# Fitting a nanobody to a HIT family protein

An arginine sits in the N-terminal loop of the target, a HIT family protein from Actinomycetes, with side chains from the binder's CDR3 gathered around it. The binder is a nanobody of 123 residues.

Target sequence: MSGRTPVTVVAETDAVLAFEHTHPSHPVHIVVMPKQHTPSLVDLGEGGDALLLKVLTVARDVAARVQEEHGAARVTANLGSYQESEHLHIHVTYGHQLESA

Starting binder: QVQLQESGGGLVQPGGSLRLSCAASGDFSTISKVGWYRQAPGHQRELVAVKASRLFTEYTESVKGRFTISRDNARKMVYLQMNSLKPEDTAVYYCNAVLILVDPYGVYTYDYWGQGTQVTVSS

Here is the predicted structure of the unmutated complex.
Amino acid sequence: MSGRTPVTVVAETDAVLAFEHTHPSHPVHIVVMPKQHTPSLVDLGEGGDALLLKVLTVARDVAARVQEEHGAARVTANLGSYQESEHLHIHVTYGHQLESA
Amino acid sequence: QVQLQESGGGLVQPGGSLRLSCAASGDFSTISKVGWYRQAPGHQRELVAVKASRLFTEYTESVKGRFTISRDNARKMVYLQMNSLKPEDTAVYYCNAVLILVDPYGVYTYDYWGQGTQVTVSS
Repeated sequence: MSGRTPVTVVAETDAVLAFEHTHPSHPVHIVVMPKQHTPSLVDLGEGGDALLLKVLTVARDVAARVQEEHGAARVTANLGSYQESEHLHIHVTYGHQLESA
Repeated sequence: QVQLQESGGGLVQPGGSLRLSCAASGDFSTISKVGWYRQAPGHQRELVAVKASRLFTEYTESVKGRFTISRDNARKMVYLQMNSLKPEDTAVYYCNAVLILVDPYGVYTYDYWGQGTQVTVSS
């Protein structure tokens, strides 16, 4: 409840959610994440490599759609001090970084 | 909290059309996706259509090209336009709204359902 934010869904499977970032850093900014808690790209928790593959499969499909529509896409996973969340986020972005307020 | 109420079902001849409506009350603006499901006697409830955004609209194969889902946020309405109806479309149709929340630790999904409306396509 507190700290939980409604999202706009771009794609969804049983294990994976893709949605528009609620505070985007780029004109196109989609997040792909597992539904099961997964600390990071290098700490996959109980879901392991099988869950990661499912996440990356959705991320690949999302990135392909962004590339088709805009001509390019960047796929990023953050680690350590770059990671703002305790849960794996794969970012699919396009365009110039937006000015922060 | 969202409450859903369907209308527009009824009896129609093959080839006919119906428009199902789903009125929402409560906090509809935060709903992540809306959908229509149907259940025929002796079958499991199956997806008919789901809409989350302009880029995410899906239909079950048997209704593609015949049915159209739409959402009107200002009126808090979800619609299903059903054209070229066939006897196999006979079922109870349910409106669905899904609230999807995220936080730093995960994804949280809440489903809301209407009571259903009967669509009967007789030969």

Nothing here is measured in an experiment: all structures and effects on binding are computed predictions. Residues are numbered sequentially along each chain, not by an antibody scheme.

That arginine, target Arg4, starts out in a salt bridge with binder Asp103. Nearby, binder Ile100 and Val102 pair their backbones with target Val7 and Thr5. In CDR1, Lys33 forms a salt bridge with target Glu12, while Ala52 and Phe56 of CDR2 rest on target Val9. Each variant is made from the best design so far, called the working design, and compared with it.

## L101P/P104Y/Y105F

Does L101P/P104Y/Y105F compromise binding? Yes, it is predicted to do so severely, and the starting design stays.

In the original CDR3, Leu101 lies along target Arg4, Thr5 and Pro6, Pro104 makes backbone hydrogen bonds to target Ser85 and His87, and Tyr105 rests on target Glu86. The variant cannot be placed reliably, so its contacts are unknown. Proline at 101 may distort the paired backbone on either side, but its effect is not isolated.

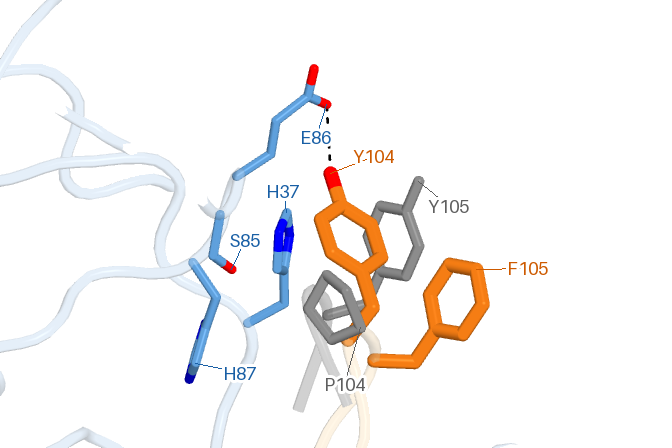
P104Y/Y105F near target His37, Ser85, Glu86 and His87, with old side chains in gray, new ones in orange and target residues in blue. Each close-up shows one of several predicted models, with close polar atoms joined by dashes; the text counts only contacts that most of the models share.

## A52G/Y105R/V107I

Would A52G/Y105R/V107I be a gain or a loss for binding? A predicted gain, and it becomes the working design.

Binder Gly52 only grazes target Val9, Arg105 leaves target Glu86 to brush His37, and Ile107 keeps valine's contacts with target Leu17, Met33 and Lys35. The new bonds appear elsewhere: binder Ser53 pairs with the backbone of target Val9, and binder Arg54 forms a salt bridge with target Glu69. Glycine's flexibility may let CDR2 settle differently, though the three mutations share the credit.

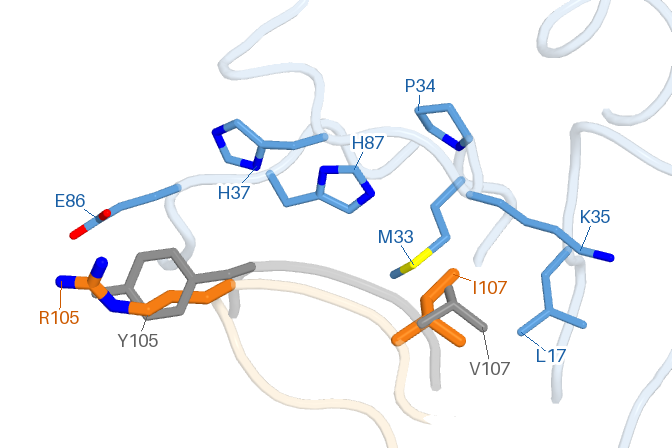
V107I/Y105R beside target Leu17, Met33, Lys35, His37 and Glu86.

## F56R/R105Y

Would F56R/R105Y make the binder better? Probably not; predicted binding looks unchanged, and neither mutation is kept.

Binder Phe56 covers target Val9, Val10 and Ala11, whereas Arg56 finds no lasting partner. Binder position 105 stays at the fringe with either side chain. CDR2 rearranges, with Ser53 losing its bonds to target Val9, Arg54 switching from target Glu69 to Glu20, and Leu55 reaching target Ala11. These changes may offset one another.

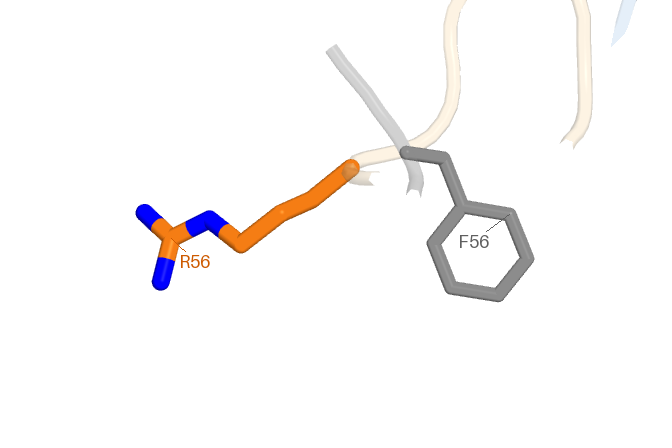
F56R, with the old binder laid onto the new pose and no target residue close enough to draw.

## T30S/V102I/Y108F

Does the T30S/V102I/Y108F variant bind more tightly than the working design? No, about as tightly by prediction, so it is set aside.

These conservative mutations preserve most contacts. Binder Ser30 still meets target Pro6, and Phe108 still meets target Arg4. Binder Ile102 keeps the backbone bond to target Thr5 and the packing against Val7 and Phe19, though it loses Met33.

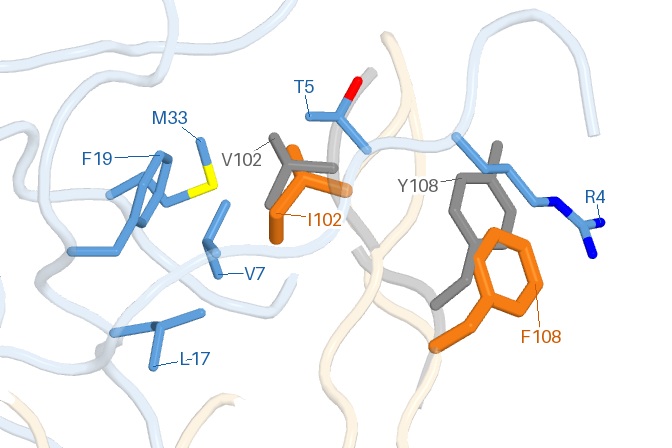
V102I/Y108F with target Arg4, Thr5, Val7, Phe19 and Met33.

## L99F/L101W/Y110F

Is the L99F/L101W/Y110F version a better binder than the working design? Yes, it is predicted to be, and all three CDR3 mutations carry forward.

Binder Phe99 takes over leucine's place on target Pro6. Binder Trp101 spreads across target Met1, Arg4 and Pro6 and hydrogen-bonds to the Arg4 backbone, while binder Phe110 gives up a marginal contact with that arginine. Broader nonpolar cover of the loop may outweigh the lost backbone bond between binder Val102 and target Thr5.

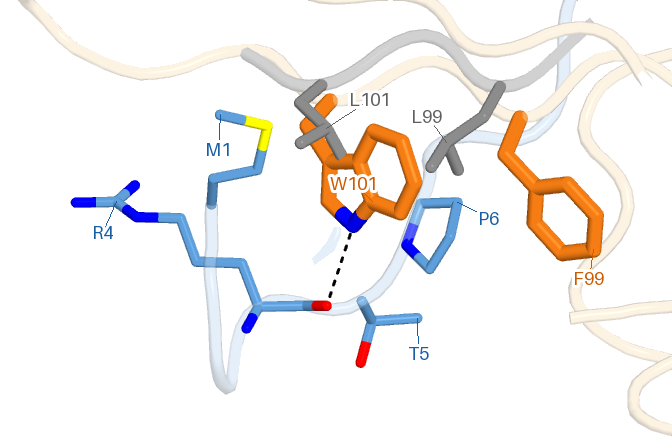
L101W/L99F along target Met1, Arg4, Thr5 and Pro6.

## W101L

Does W101L strengthen binding? No, computed binding stays about the same, and Trp101 remains.

Leucine reaches the same target residues, Met1, Arg4 and Pro6, without the hydrogen bond to the Arg4 backbone. That bond therefore seems to add little, and the preceding gain may owe more to L99F/Y110F than to the conspicuous tryptophan.

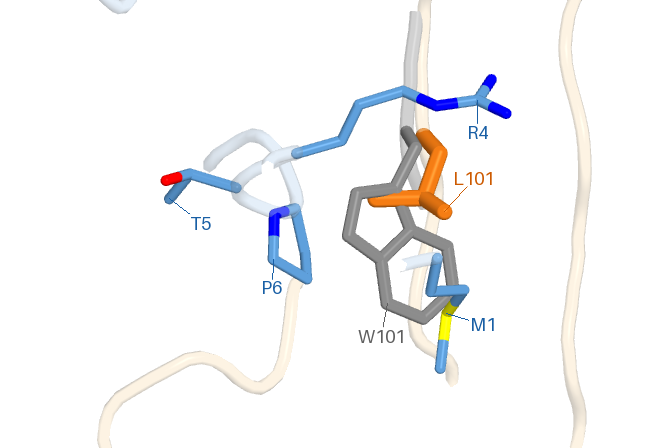
W101L beside target Met1, Arg4, Thr5 and Pro6.

## T30N/V102Y/P104Q

Does T30N/V102Y/P104Q compromise binding? Yes, predicted binding suffers, and the variant is dropped.

Binder Asn30 stays on target Pro6, Tyr102 trades target Met33 for a hydrogen bond to Thr22, and Gln104 gains backbone bonds to target Ser85 and Glu86. However, binder Ser32 loses its backbone pairing with target Val9, and binder Trp101 leaves target Pro6. The new polar contacts may come at the cost of a good fit along the N-terminal loop.

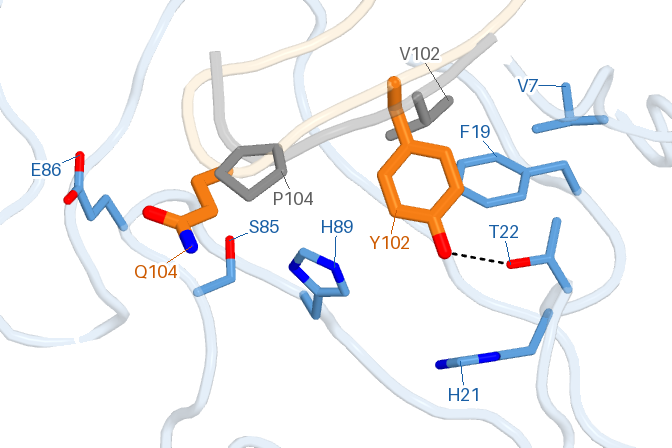
V102Y/P104Q with target Val7, Phe19, Thr22, Ser85 and Glu86.

## G52L

Would G52L be a gain or a loss? A large predicted loss, so the working design keeps Gly52.

Leucine lies against target Val9, Val10 and Ala11, where glycine hardly makes contact. Its CDR2 neighbours lose ground, however: Arg54 parts from target Glu69, Leu55 from target Val10, and Phe56 from target Val9. The branched side chain appears to gain its contacts by displacing the rest of the loop.

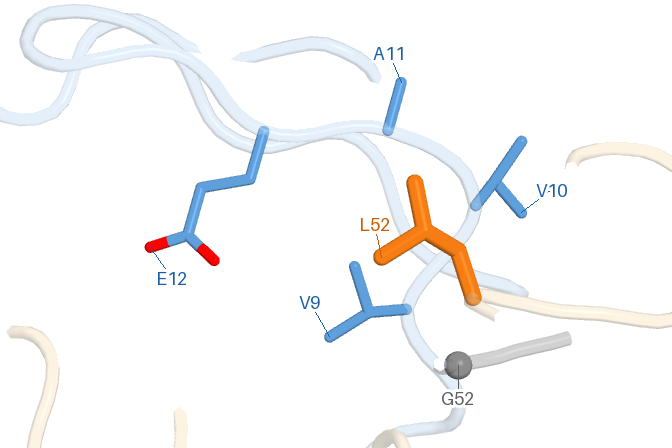
G52L against target Val9, Val10, Ala11 and Glu12.

## L55W

Would L55W make the binder better? Probably, yes; predicted binding improves, and Trp55 joins the working design.

Binder Leu55 touches target Val10 and makes a backbone hydrogen bond to target Arg65. Tryptophan keeps both and adds packing against target Ile30 and the helix residues Arg65, Val66 and Glu69. This mutation stands alone, so the gain is its own, plausibly because the broad indole spans the space between strand and helix.

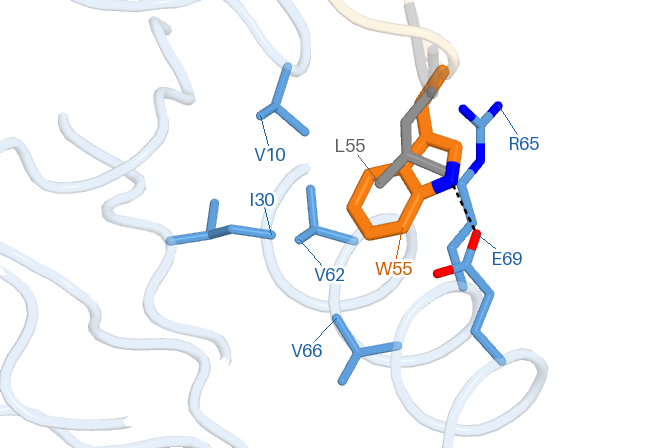
L55W among target Val10, Ile30, Val62, Arg65, Val66 and Glu69.

## G52A/W55L/W101L

Does the G52A/W55L/W101L variant bind more tightly? No, far less tightly by prediction, and these reversions are discarded.

Binder Leu55 lacks tryptophan's packing on strand and helix. Binder Ala52 presses on target Val9, while neighbouring Ser53 loses its backbone pairing with that residue. Binder Leu101 retains tryptophan's contacts. Since W101L alone is neutral in an earlier variant, the CDR2 mutations are the likelier cause.

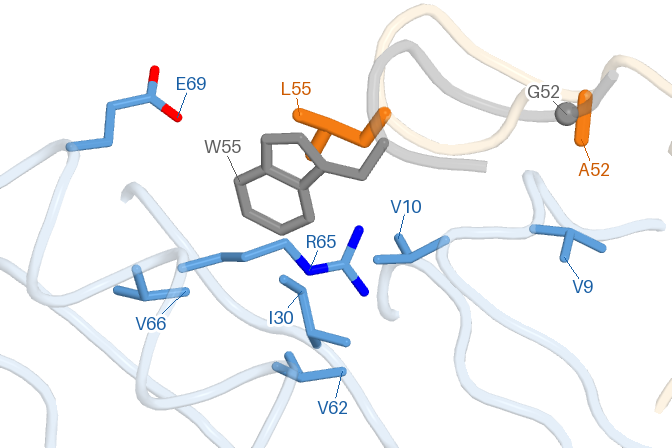
W55L/G52A with target Val9, Val10, Ile30, Arg65, Val66 and Glu69.

## T30I/S53A

Is the T30I/S53A version a better binder? Yes, the prediction favors it, and it becomes the working design.

Binder Ile30 only skims target Thr5, Pro6 and Thr8, where threonine sits against Pro6. Binder Ala53 keeps the backbone pairing with target Val9 but lacks serine's additional hydrogen bond. Binder Arg54 moves from target Glu69 to Glu20, and Trp55 loses some contact with the target helix. The new salt bridge may help, but the contacts do not clearly explain the gain.

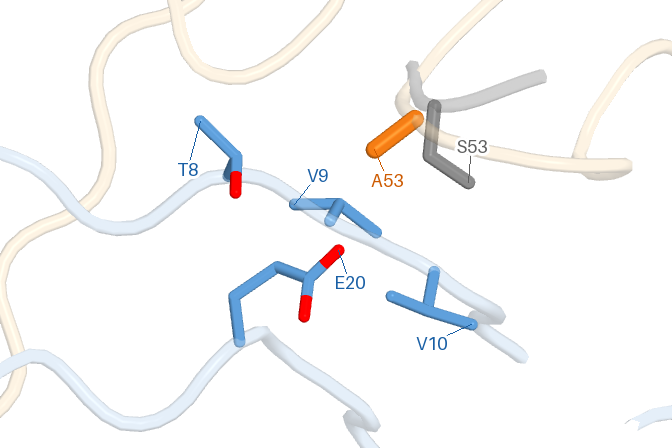
S53A near target Thr8, Val9, Val10 and Glu20.

## W101F

Does W101F strengthen binding? No, modelled binding is much the same, so Trp101 stays.

Phenylalanine loses the hydrogen bond to the target Arg4 backbone but covers Met1, Arg4, Thr5 and Pro6. With leucine, phenylalanine and tryptophan performing alike, binder position 101 seems content with a sizeable hydrophobic side chain of several shapes.

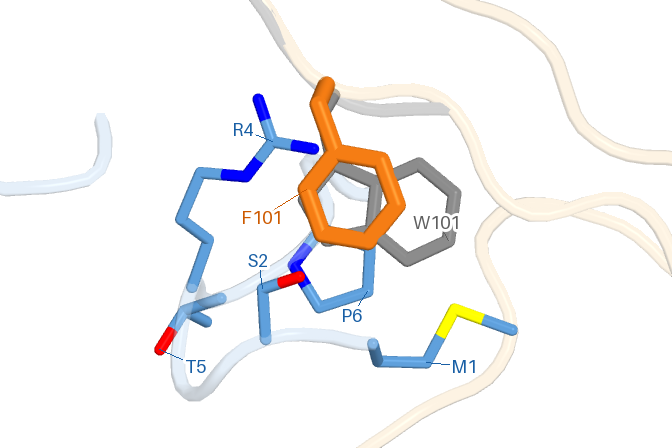
W101F along target Met1, Ser2, Arg4, Thr5 and Pro6.

## S32G/R54N/F56Y

Does S32G/R54N/F56Y compromise binding? Yes, predicted binding falls sharply, and the working design is unchanged.

Binder Asn54 replaces the salt bridge to target Glu20 with a hydrogen bond and loses arginine's packing on target Val10 and Ile30. Binder Gly32 drops a hydrogen bond to the target Val7 backbone, while Tyr56 keeps phenylalanine's contacts. The losses at binder positions 32 and 54 are the likelier causes, though neither is isolated.

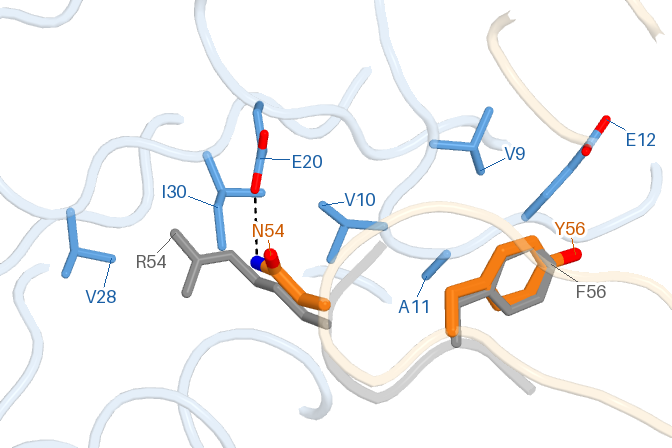
F56Y/R54N with target Val9, Val10, Ala11, Glu20 and Ile30.

## F56L/F99E

Would F56L/F99E be a gain or a loss? A predicted loss, and neither mutation carries forward.

Binder Leu56 holds target Val9 and Val10 but no longer reaches Ala11. Binder Glu99 makes no stable contact where phenylalanine lies on target Pro6. A carboxylate is a poor partner for proline's nonpolar ring, so reduced hydrophobic packing at both sites is a reasonable explanation.

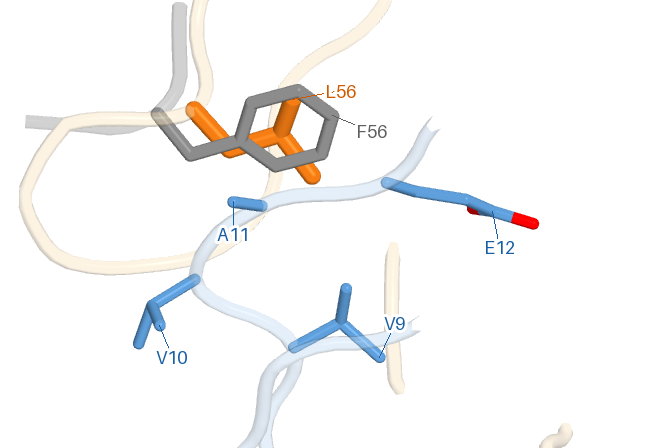
F56L beside target Val9, Val10, Ala11 and Glu12.

## I30A/R54S/F99V

Would I30A/R54S/F99V make the binder better? Probably not; it looks far worse in the prediction and is dropped.

Binder Ala30 and Val99 both manage to contact target Pro6. Binder Ser54, however, loses everything arginine has with target Val10, Glu20 and Ile30. Shortening residue 54 again accompanies a large loss, which suggests that its reach and charge matter, although other mutations are present each time.

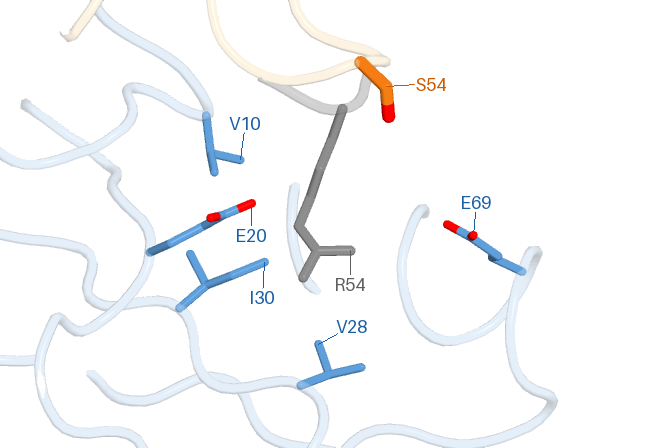
R54S with target Val10, Glu20, Val28, Ile30 and Glu69.

## G52R/F56Y/F99V

Does the G52R/F56Y/F99V variant bind more tightly? No, it is expected to bind less tightly and is not kept.

Binder Arg52 stretches along target Val9 to Ala11 and forms a salt bridge with Glu12. Binder Tyr56 shifts off target Val9 to hydrogen-bond with Asp61 and Arg65, and Val99 stays on target Pro6. These richer contacts do not explain the loss. Burying polar groups or shrinking residue 99 may carry a cost.

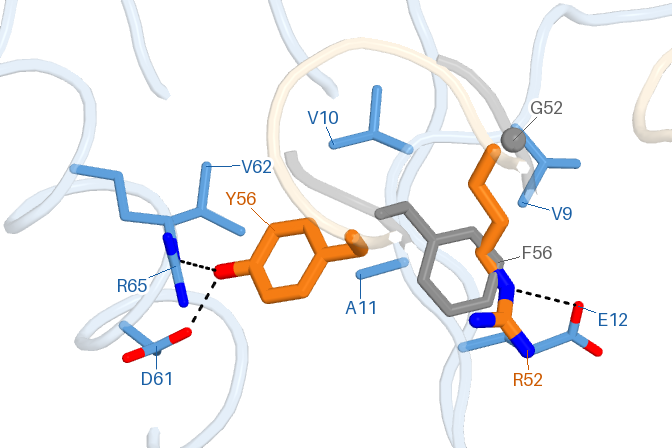
F56Y/G52R near target Val9, Val10, Ala11, Glu12, Asp61 and Arg65.

## K33Y/F56K

Is the K33Y/F56K version a better binder? No, it is predicted to be a poorer one, and the working design stands.

Binder Tyr33 contacts target Val9 and hydrogen-bonds to Glu12, but cannot reproduce lysine's salt bridge. Binder Lys56 loses target Ala11 and brings a charge to the nonpolar Val9 and Val10. Either change could hurt, as could the lost backbone pairing between binder Ser32 and target Val9.

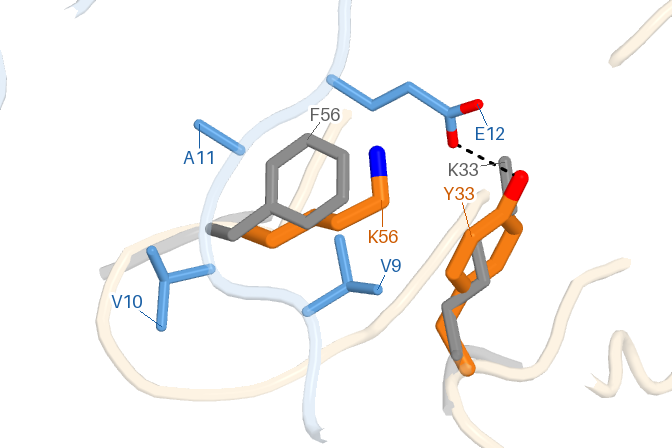
F56K/K33Y against target Val9, Val10, Ala11 and Glu12.

## S29T/I100R

Does S29T/I100R strengthen binding? No, computed binding gets weaker, and both mutations are left behind.

Binder Thr29, like serine, only brushes target Thr5 and Pro6. Binder Arg100 keeps the backbone bond to target Val7 but loses isoleucine's packing there. It gains a salt bridge with target Glu12 while approaching the positive target Lys35. Repulsion and lost hydrophobic contact probably outweigh the new ion pair.

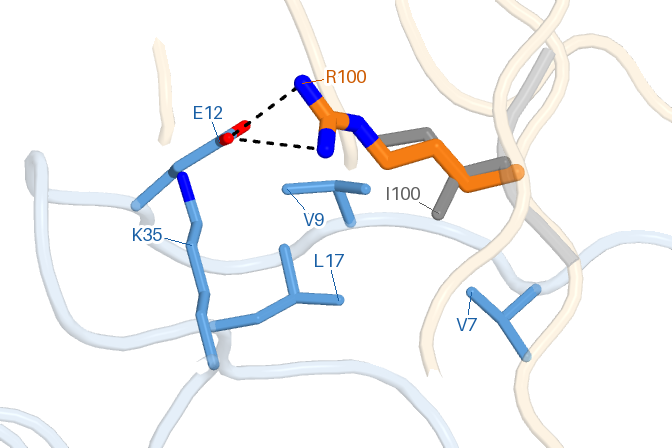
I100R among target Val7, Val9, Glu12, Leu17 and Lys35.

## G52Y

Does G52Y compromise binding? No, it is a predicted improvement, and Tyr52 enters the working design.

Where glycine only grazes target Val9, tyrosine covers Val9 through Glu12. Binder Ala53 gains target Val10, and Trp55 gains target Val66 and a hydrogen bond to Glu69, although binder Arg54 and Trp55 each shed some other packing. Size alone cannot explain this, given the results with leucine and arginine. A flat ring may fit the strand better, but leucine is tested in an earlier design and arginine alongside other mutations.

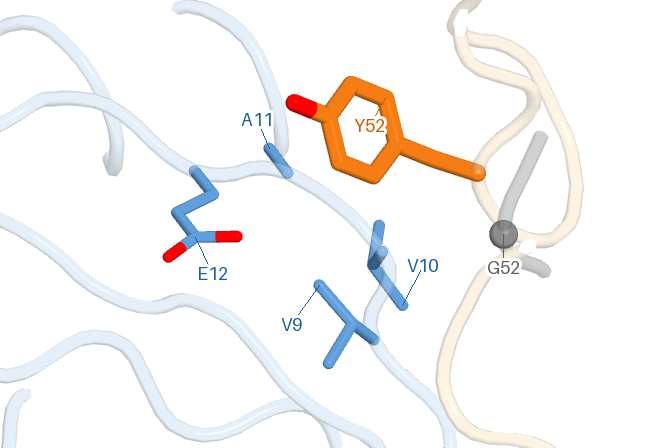
G52Y along target Val9, Val10, Ala11 and Glu12.

## The resulting design and what the target wants

The G52Y variant is the best design overall, with a confidently modelled interface and predicted binding far better than at the start. Relative to the starting binder, it carries T30I/A52Y/S53A/L55W/L99F/L101W/Y105R/V107I/Y110F.

Final binder: QVQLQESGGGLVQPGGSLRLSCAASGDFSIISKVGWYRQAPGHQRELVAVKYARWFTEYTESVKGRFTISRDNARKMVYLQMNSLKPEDTAVYYCNAVFIWVDPRGIYTFDYWGQGTQVTVSS

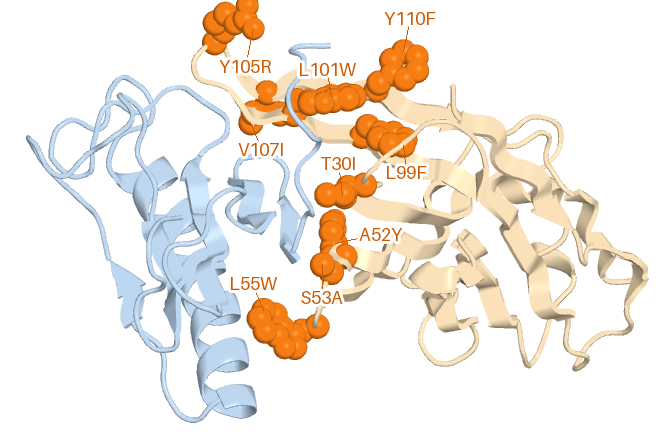
The whole final complex, with the target in pale blue, the binder in pale orange and side chains that differ from the start as orange spheres.

The predictions favor a binder that follows the backbone of the target's N-terminal segment, with binder Ile100 paired to target Val7, and binder Ser32 and Ala53 paired to target Val9. Around these bonds they favor aromatic side chains in CDR2. The clearest evidence supports Tyr52 along target Val9 to Glu12 and Trp55 between target Val10 and the helix, with binder Phe56 packing alongside.

In CDR3, the predictions favor hydrophobic side chains: Phe99 on target Pro6, Ile100 and Val102 on target Val7, and leucine, phenylalanine or tryptophan at 101. They also appear to favor two positive charges, binder Lys33 facing target Glu12 and binder Arg54 facing target Glu20, though that evidence comes from combined mutations.

They disfavor leucine at binder position 52, as well as variants that shorten Arg54, put proline at 101 or place a charge at 99 or 100. Added contacts alone are an unreliable guide on this target, since a new hydrogen bond or salt bridge often accompanies weaker predicted binding when nearby packing or backbone pairing is lost.